# Editing a Nanobody Against a DUF3850 Domain-Containing Protein

The target is a DUF3850 domain-containing protein from Eubacteriales.

Target sequence: MKLHELKILPKFYEKVTSGEKRFEIRKDDRHFKVGDLIRLSEFDNDYTGRDCLFEIIYKLDGGNYGLEKGYCILSIKPYRTDTYLGLTR

Starting nanobody, the binder, numbered sequentially along the chain: QVQLQESGGGLVQAGGSLRLSCAASGYTVSTLPNGWYRQAPGKEREFVAAIRKGGNTNYADSVKGRFTISRDNAKNTVYLQMNSLKPEDTAVYYCAAAELKEIIRSYWGQGTQVTVSS

Co-folded model of the target and the binder:
């Protein structure tokens, strides 16, 4: 299980935290795998100071359906834990 | 909206002390776990100290006995008292809070520089 650190625009941060957006489209330069975690850090010319944590549950590789080869679509879900970055409930 | 603002950083001689403050708005500091992290140039951000909702504290081994995290609920502020400072404590220090609910979220300040000279 690997943690990937990714930037996300404020409007998409709102959509993933609301549950409306349950995917990420990314260049596959990080070797994403099912079961890995992603930390989506809100970024608008600089980090805004908000992030959120998700698990990759499915990966669709590019080269079909209009998705450029070298890109992927990641299906994601909330990752539940009692401890995050050393902070415990 | 949750906001965290650090202050109290600066230049200090080895063996000295500093107190960092983290003023919080948009939540009550006693309702979420809060913590301090640091990042030295060329290194990964590392955990320093945490305080839970119930008040229990936890520290990185490298700072135990020297650093103390606390909070003042009336001022809605989290503190990091740093004593017996060493040059290896030089870093940008960040305050953070986490929501450990259905969606795991964290909130971060912009950081305050601490420089410890020998």
């Amino acid at each position: 299980m690997k943690l990937h650190e990714l930037k996300i625009l404020p409007k998409f941060y709102e959509k993933v935290t609301s549950g409306e957006k349950r995917f990420e489209i990314r260049k596959d330069d990080r070797h994403f795998k099912v079961g890995d975690l992603i930390r989506l850090s809100e970024f608008d010319n600089d980090y805004t100071g908000r992030d959120c944590l998700f698990e990759i549950i499915y990966k669709l590789d590019g080269g079909n359906y209009g998705l450029e080869k070298g890109y992927c679509i990641l299906s994601i879900k909330p990752y539940r834990t009692d401890t995050y970055l050393g902070l415990t409930r | 909206q949750v906001q965290l603002q650090e202050s109290g950083g600066g230049l200090v001689q080895a063996g000295g002390s500093l107190r960092l403050s983290c003023a919080a708005s948009g939540y009550t500091v006693s309702t979420l776990p809060n913590g301090w992290y640091r990042q030295a140039p060329g290194k990964e951000r590392e955990f320093v100290a945490a305080i839970r909702k119930g008040g229990n504290t936890n520290y990185a081994d490298s700072v135990k006995g020297r650093f103390t995290i606390s909070r003042d609920n009336a001022k809605n502020t989290v503190y990091l008292q740093m004593n017996s400072l060493k040059p290896e404590d030089t870093a940008v220090y960040y305050c953070a809070a986490a929501e450990l609910k259905e969606i795991i979220r964290s909130y971060w300040g912009q950081g305050t520089q601490v420089t410890v000279s020998s």

Every structure and every effect of an edit described here is computed from a structure prediction, not measured in a laboratory.

## Trial 1: P33->L and N34->E

The first parent is the starting nanobody. Its P33, in CDR1, packs against the target's L87 and T88, while the neighbouring N34 only grazes L87. This trial changes both, to leucine and glutamate.

The pair is predicted to be very harmful, and the parent stays. The model no longer places the binder with confidence, so no new contacts can be read. One likely factor is that glutamate brings a negative charge close to greasy L87, but the trial does not separate the two edits.

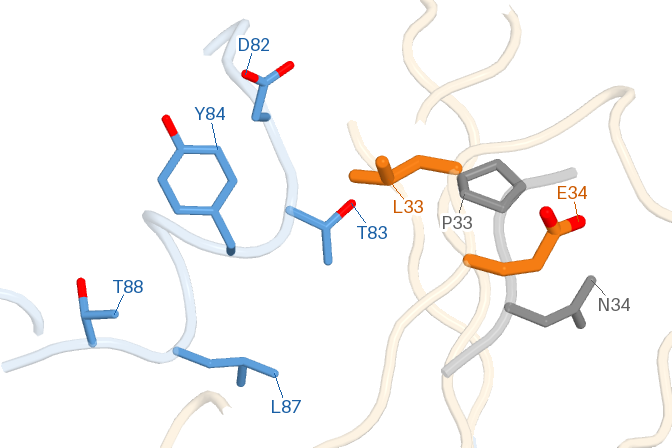
Close-up of P33->L and N34->E near target residues T83, Y84, L87 and T88, with the old side chains gray, the new ones orange and the target's residues blue. Here and below, any dashes link polar atoms that lie close in one sampled model; the description keeps to bonds found in a majority of the models.

## Trial 2: T28->S and T31->S

Both threonines sit in the binder's CDR1, and neither has a steady contact with the target. Each edit trims the side chain slightly while keeping its hydroxyl.

The double edit is predicted to bind more tightly and becomes the new parent. The serines still have no steady target contact. Elsewhere, the backbone of the binder's L100 gains a hydrogen bond to the target's R89, but the contacts do not show how the serines would cause this.

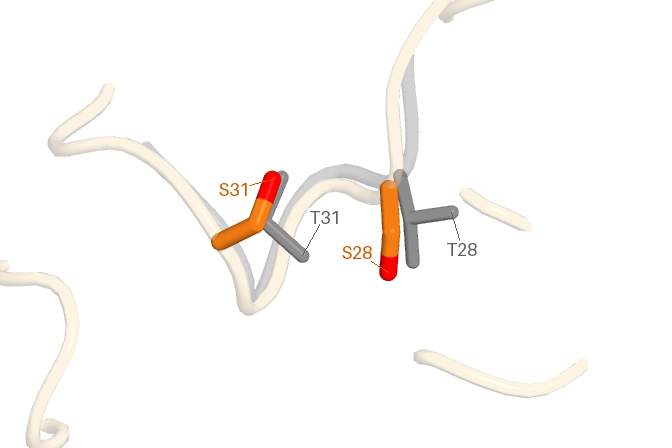
Close-up of T28->S and T31->S, with no target residue close enough to be drawn.

## Trial 3: I103->L

I103 lies in the binder's long CDR3 loop and packs on the target's F54 and P78. Leucine is equally greasy but branches differently.

The modelled interaction gets weaker, so the isoleucine stays. L103 still packs on F54 and P78 and adds T17 and C52. The contact list therefore does not explain the loss; a poorer fit of the leucine's shape is possible.

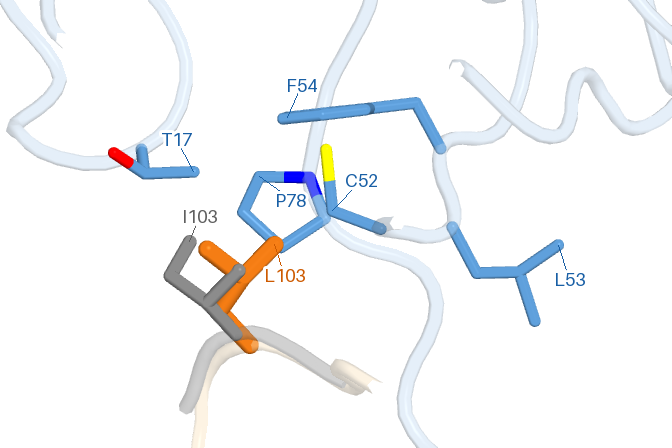
Close-up of I103->L beside target residues T17, C52, L53, F54 and P78.

## Trial 4: P33->E and Y107->F

P33 again packs on the target's L87 and T88. Y107, near the end of CDR3, packs on the target's R50. Phenylalanine keeps the ring of tyrosine but drops its hydroxyl.

Together the edits are predicted to impair binding badly, and the parent is kept. The E33 side chain makes hydrogen bonds to T83 and to the backbone of Y84 and L85, while F107 still packs on R50. In exchange, the binder's Y37 and A98 both lose their packing on L87, and R52 shifts from T88 to T83. The likely reason is that a charged residue at 33 trades greasy contacts for polar ones, though the role of Y107->F is not isolated.

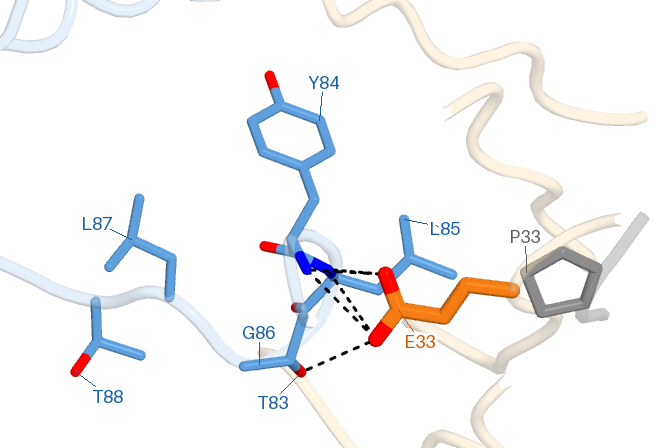
Close-up of P33->E near target residues T83, Y84, L85, G86, L87 and T88.

## Trial 5: I103->H and S106->A

I103 packs on the target's F54 and P78. S106, also in CDR3, hydrogen-bonds to the target's D51 through both its backbone and its side chain, and packs on Y84. Histidine is more polar than isoleucine, and alanine lacks serine's hydroxyl.

This combination is predicted to bind far more weakly, and it is not carried forward. No trustworthy placement of the new residues emerges. A polar ring probably suits the greasy surface of F54 and P78 poorly, but the share owed to each edit is unknown.

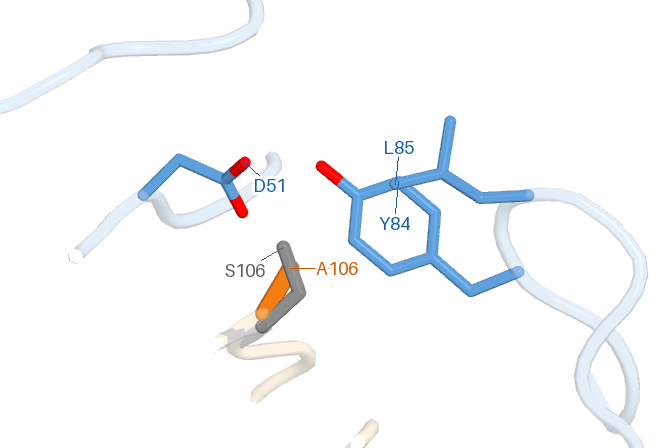
Close-up of S106->A laid onto the earlier design's pose, with target residues D51, Y84 and L85.

## Trial 6: P33->V and L100->I

P33 packs on the target's L87 and T88. L100, in CDR3, packs on Y84, T88 and R89, and its backbone hydrogen-bonds to R89. Both replacements are greasy.

The modelled interaction gets much weaker, leaving the parent in place. The predicted pose is too uncertain to yield contacts. Since greasiness is preserved at both sites, the cause may lie in side-chain shape, but nothing here confirms that.

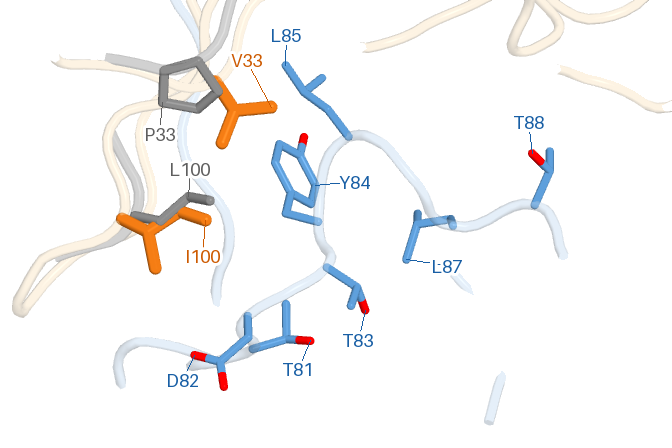
Close-up of P33->V and L100->I near target residues T81 to L85, L87 and T88.

## Trial 7: R52->Y

R52, in the binder's CDR2, packs on the target's T88, and its side chain hydrogen-bonds to the backbone of R89. Tyrosine exchanges a long, positively charged chain for an aromatic ring.

On its own, this edit is predicted to be very harmful, and R52 remains. The binder loses its confident placement. Tyrosine probably cannot stand in for arginine's length and charge.

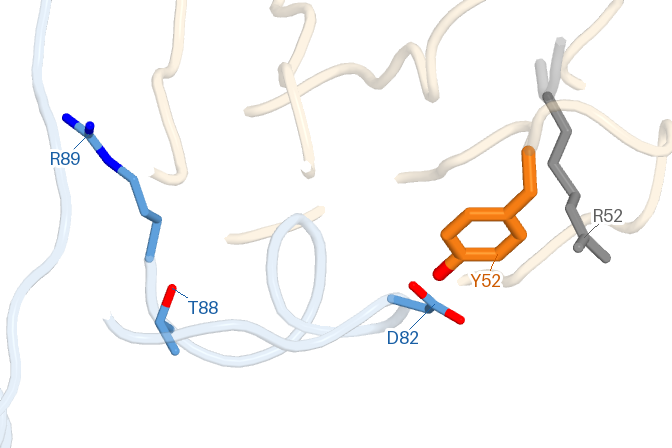
Close-up of R52->Y near target residues D82, T88 and R89.

## Trial 8: S106->Q

The parent's S106 holds the target's D51 with backbone and side-chain hydrogen bonds, and packs on Y84. Glutamine is also polar, but considerably larger.

The edit is predicted to impair binding severely and is dropped. The new residue has no reliable modelled position. Size is the likely problem, because glutamine can still form hydrogen bonds.

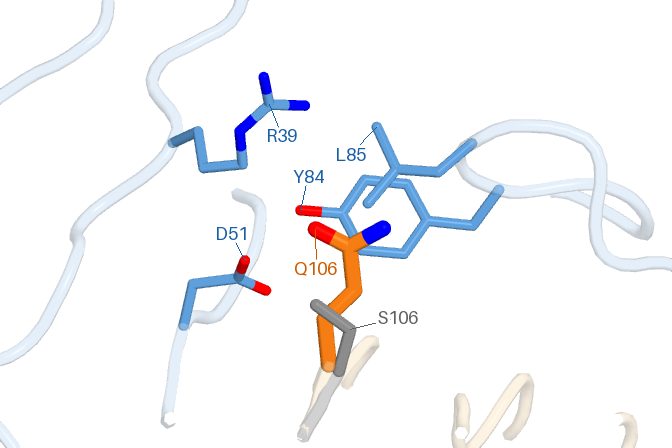
Close-up of S106->Q laid onto the earlier design's pose, with target residues R39, D51, Y84 and L85.

## Trial 9: I104->W

I104 sits in the middle of CDR3. It shares a backbone-to-backbone hydrogen bond with the target's L53 and packs on L53, T81 and Y84. Tryptophan is far bulkier.

The edited binder is predicted to bind much more weakly, so isoleucine stays. W104 keeps the backbone bond, adds a side-chain hydrogen bond to the backbone of T81, and packs on T81, T83, Y84 and R89. It no longer packs on L53, however, and the binder's L100 loses its packing on Y84 and T88. The large ring system probably displaces its neighbours.

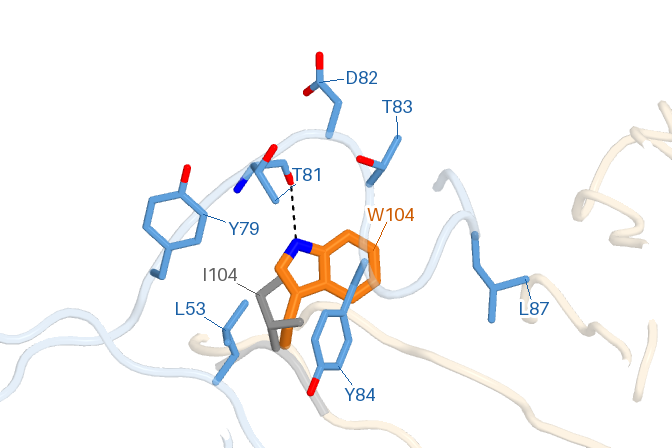
Close-up of I104->W near target residues L53, Y79, T81 to Y84 and L87.

## Trial 10: N34->H and I104->V

N34 grazes the target's L87. I104 has the backbone bond to L53 and the packing on L53, T81 and Y84 described above. Valine is slightly smaller than isoleucine and just as greasy.

The pair is predicted to improve binding and becomes the new parent. H34 still only grazes L87. V104 keeps all of its predecessor's contacts and also packs on R80, while the binder's R105 gains packing on C52 and Y37 loses its packing on L85 and L87. A compact greasy residue seems to suit position 104, but the gain cannot be assigned to either edit.

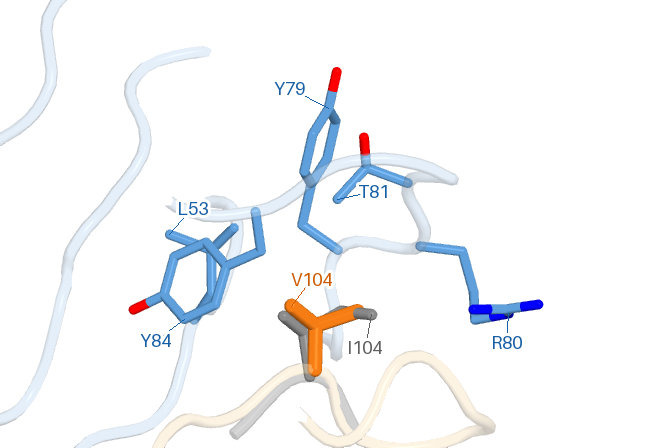
Close-up of I104->V near target residues L53, Y79, R80, T81 and Y84.

## Trial 11: E102->T

E102, in CDR3, is modelled in a salt bridge with the target's R80 in the starting nanobody. In the current parent it only grazes R80 and P78. Threonine removes the negative charge.

The edit is predicted to be harmless, making little difference either way, and it is not adopted. T102 grazes the same two residues. With no salt bridge in this parent, there is probably little charge attraction to lose.

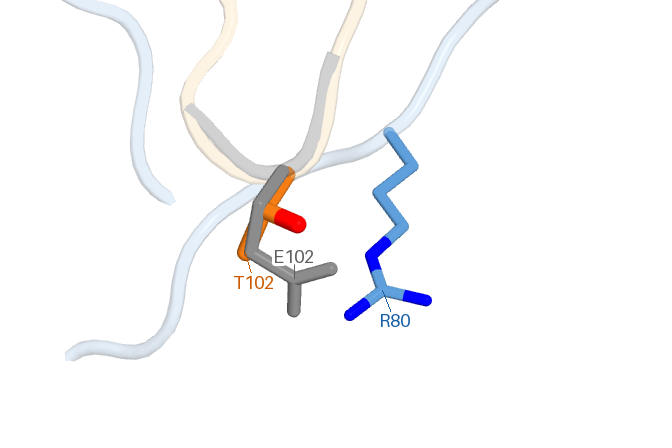
Close-up of E102->T beside target residue R80.

## Trial 12: P33->L and R105->D

P33 packs on the target's L87 and T88, and R105, in CDR3, packs on C52. Aspartate is shorter than arginine and reverses its charge.

Binding is predicted to suffer greatly, and the parent is unchanged. No dependable pose remains to show what the new residues do. Aspartate probably cannot replace arginine's long reach, but P33->L may contribute just as much.

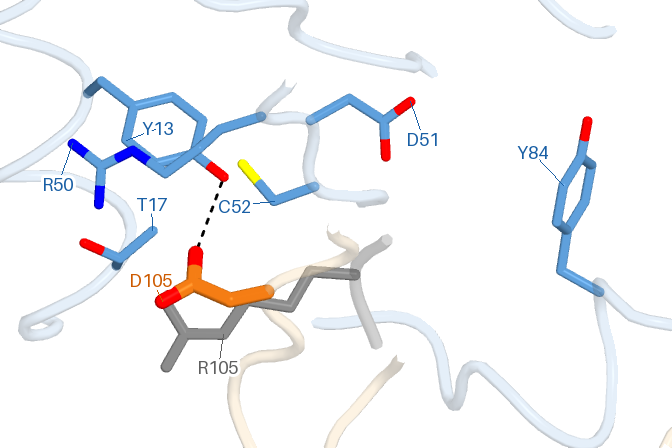
Close-up of R105->D near target residues Y13, T17, R50, D51, C52 and Y84.

## Trial 13: A97->M and V104->H

A97, early in CDR3, grazes the target's L87. V104 packs on L53, R80, T81 and Y84, and keeps the backbone bond to L53. The edits put a much longer side chain at 97 and a more polar one at 104.

This pair is predicted to be very harmful and goes no further. The model gives no clear view of either new residue. Histidine is probably a poorer partner for greasy L53, though the added bulk at 97 could also matter.

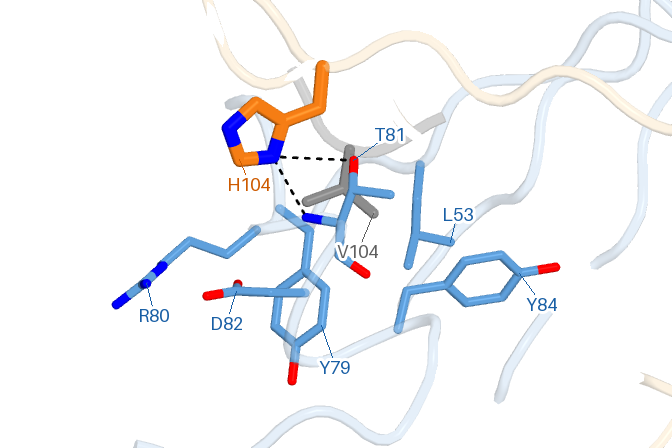
Close-up of V104->H near target residues L53, Y79, R80, T81, D82 and Y84.

## Trial 14: R105->M and Y107->Q

R105 packs on the target's C52, and Y107 packs on R50. Methionine is uncharged, and glutamine has no aromatic ring.

The modelled interaction gets far weaker, so both original residues stay. Yet M105 still packs on C52, and Q107 still packs on R50 while its side chain hydrogen-bonds to the backbone of G49. The local contacts do not explain so large a loss. Losing arginine's charge or tyrosine's ring may be responsible.

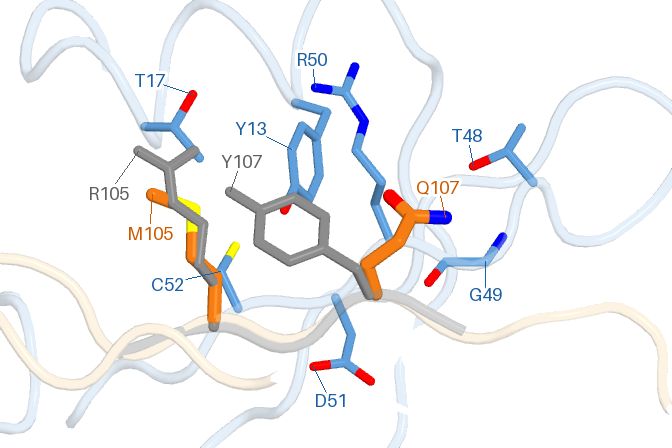
Close-up of R105->M and Y107->Q near target residues Y13, T17 and T48 to C52.

## Trial 15: L100->F

L100 packs on the target's Y84, T88 and R89, and its backbone hydrogen-bonds to R89. Phenylalanine is larger and aromatic.

This single edit is predicted to bind more tightly and becomes the new parent. F100 packs on T81, D82, T83, Y84, T88 and R89, although the backbone bond to R89 is gone. The broader ring probably covers more of the target's surface, which could outweigh that loss. The binder's I103 also gains packing on T17.

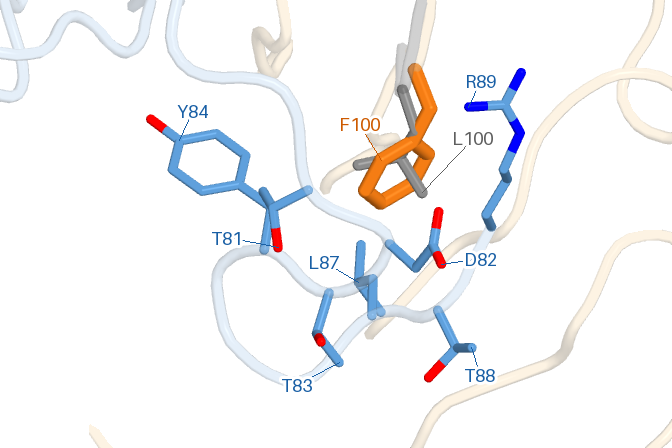
Close-up of L100->F near target residues T81 to Y84 and L87 to R89.

## Trial 16: R52->Q and S106->Y

R52 packs on the target's T88. S106 holds D51 with its hydrogen bonds and packs on Y84. Glutamine is shorter than arginine and uncharged, while tyrosine is much larger than serine.

Together these edits are predicted to weaken binding severely, and neither is kept. The binder's placement becomes unreliable. Tyrosine's bulk at 106 is a likely cause, with the loss of arginine's charge a possible second one.

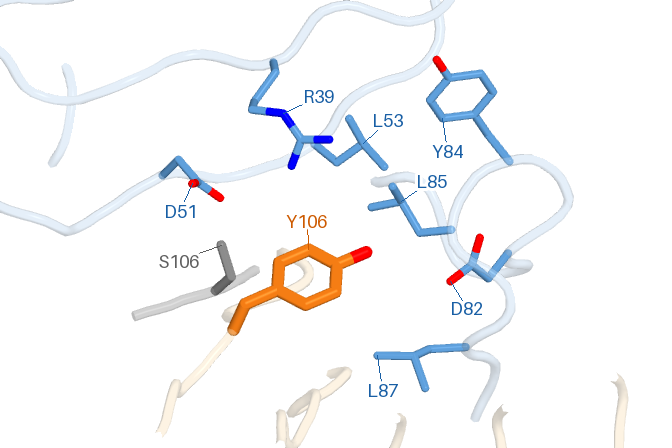
Close-up of S106->Y near target residues R39, D51, L53, D82, Y84, L85 and L87.

## Trial 17: S106->G

S106 still bonds to the target's D51 through backbone and side chain, and packs on Y84. Glycine removes the side chain altogether.

The change is predicted to be harmless, with binding about level, and the parent stays. G106 keeps both backbone hydrogen bonds to D51 but loses the side-chain bond and the packing on Y84. The backbone probably supplies much of what matters here.

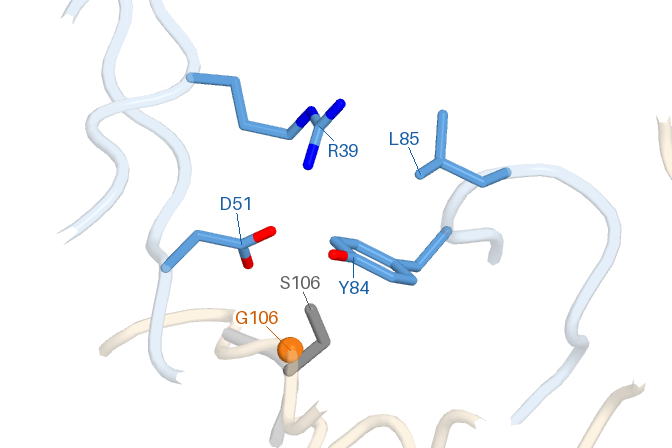
Close-up of S106->G near target residues R39, D51, Y84 and L85.

## Trial 18: I103->L and S106->T

I103 packs on the target's T17, F54 and P78, and S106 makes the same contacts as before. Leucine keeps position 103 greasy, and threonine adds a little bulk at 106 while keeping a hydroxyl.

The pair is predicted to leave binding essentially unchanged, so it is not adopted. L103 packs on T17, C52, F54 and P78. T106 retains the backbone and side-chain hydrogen bonds to D51 but not the packing on Y84. Both edits are mild in chemistry, which fits the small effect.

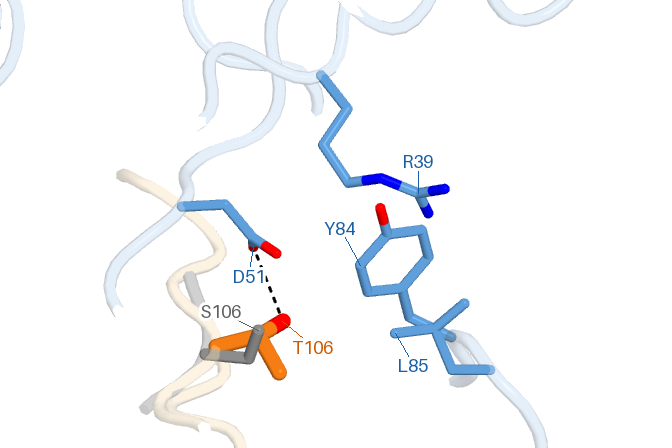
Close-up of S106->T near target residues R39, D51, Y84 and L85.

## The best design

The best design is the parent set by L100->F. It carries T28->S, T31->S, N34->H, L100->F and I104->V, and is predicted to bind far more tightly than the starting nanobody.

Final nanobody sequence: QVQLQESGGGLVQAGGSLRLSCAASGYSVSSLPHGWYRQAPGKEREFVAAIRKGGNTNYADSVKGRFTISRDNAKNTVYLQMNSLKPEDTAVYYCAAAEFKEIVRSYWGQGTQVTVSS

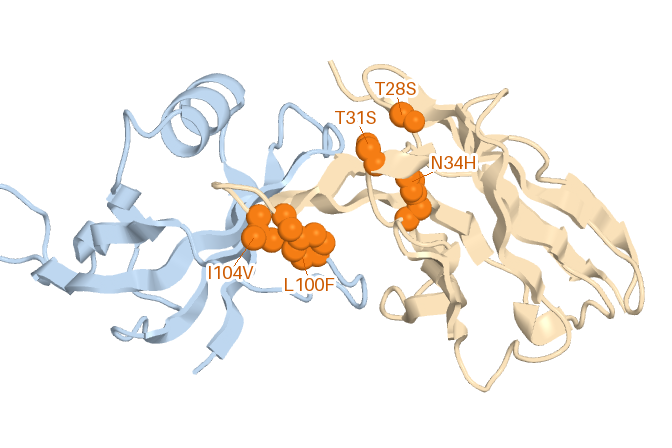
The whole final complex, with the target pale blue, the binder pale orange and the side chains that differ from the start shown as orange spheres.

## What this target wants from a binder

The predictions favor a CDR3 that lies along the target's R50 to F54 strand and reaches the loop from Y79 to R89. At binder position 100, a broad aromatic side chain is favored: phenylalanine helps on its own by spreading over T81 to Y84, T88 and R89.

Position 104 appears to want a compact, greasy residue against L53, T81 and Y84. Tryptophan alone is predicted to be very harmful. Valine arrives in a better design, but alongside N34->H, and histidine fails alongside A97->M.

Position 106 favors a small residue whose backbone can bond to D51. Serine, threonine and glycine all appear workable, whereas glutamine is predicted to be very harmful. Tyrosine and alanine fail only in pairs, so their own effects are less certain.

Position 103 should stay greasy to meet F54 and P78. Isoleucine is the safer choice, since leucine is harmful in one parent but neutral with S106->T in a later one.

Arginine is favored at position 52, beside T88: tyrosine fails alone and glutamine fails in a pair. Proline is best kept at 33, against L87 and T88, because leucine, valine and glutamate all appear in much weaker designs, though always with a second edit. The same caution applies to R105 and Y107, which were changed only in pairs.

Position 102 looks tolerant, as losing its negative charge costs little. The serines at 28 and 31 are worth keeping, but their benefit has no clear explanation in the contacts. Above all, the predictions advise against bulk at 104 and 106, and against polar or charged replacements where the target is greasy.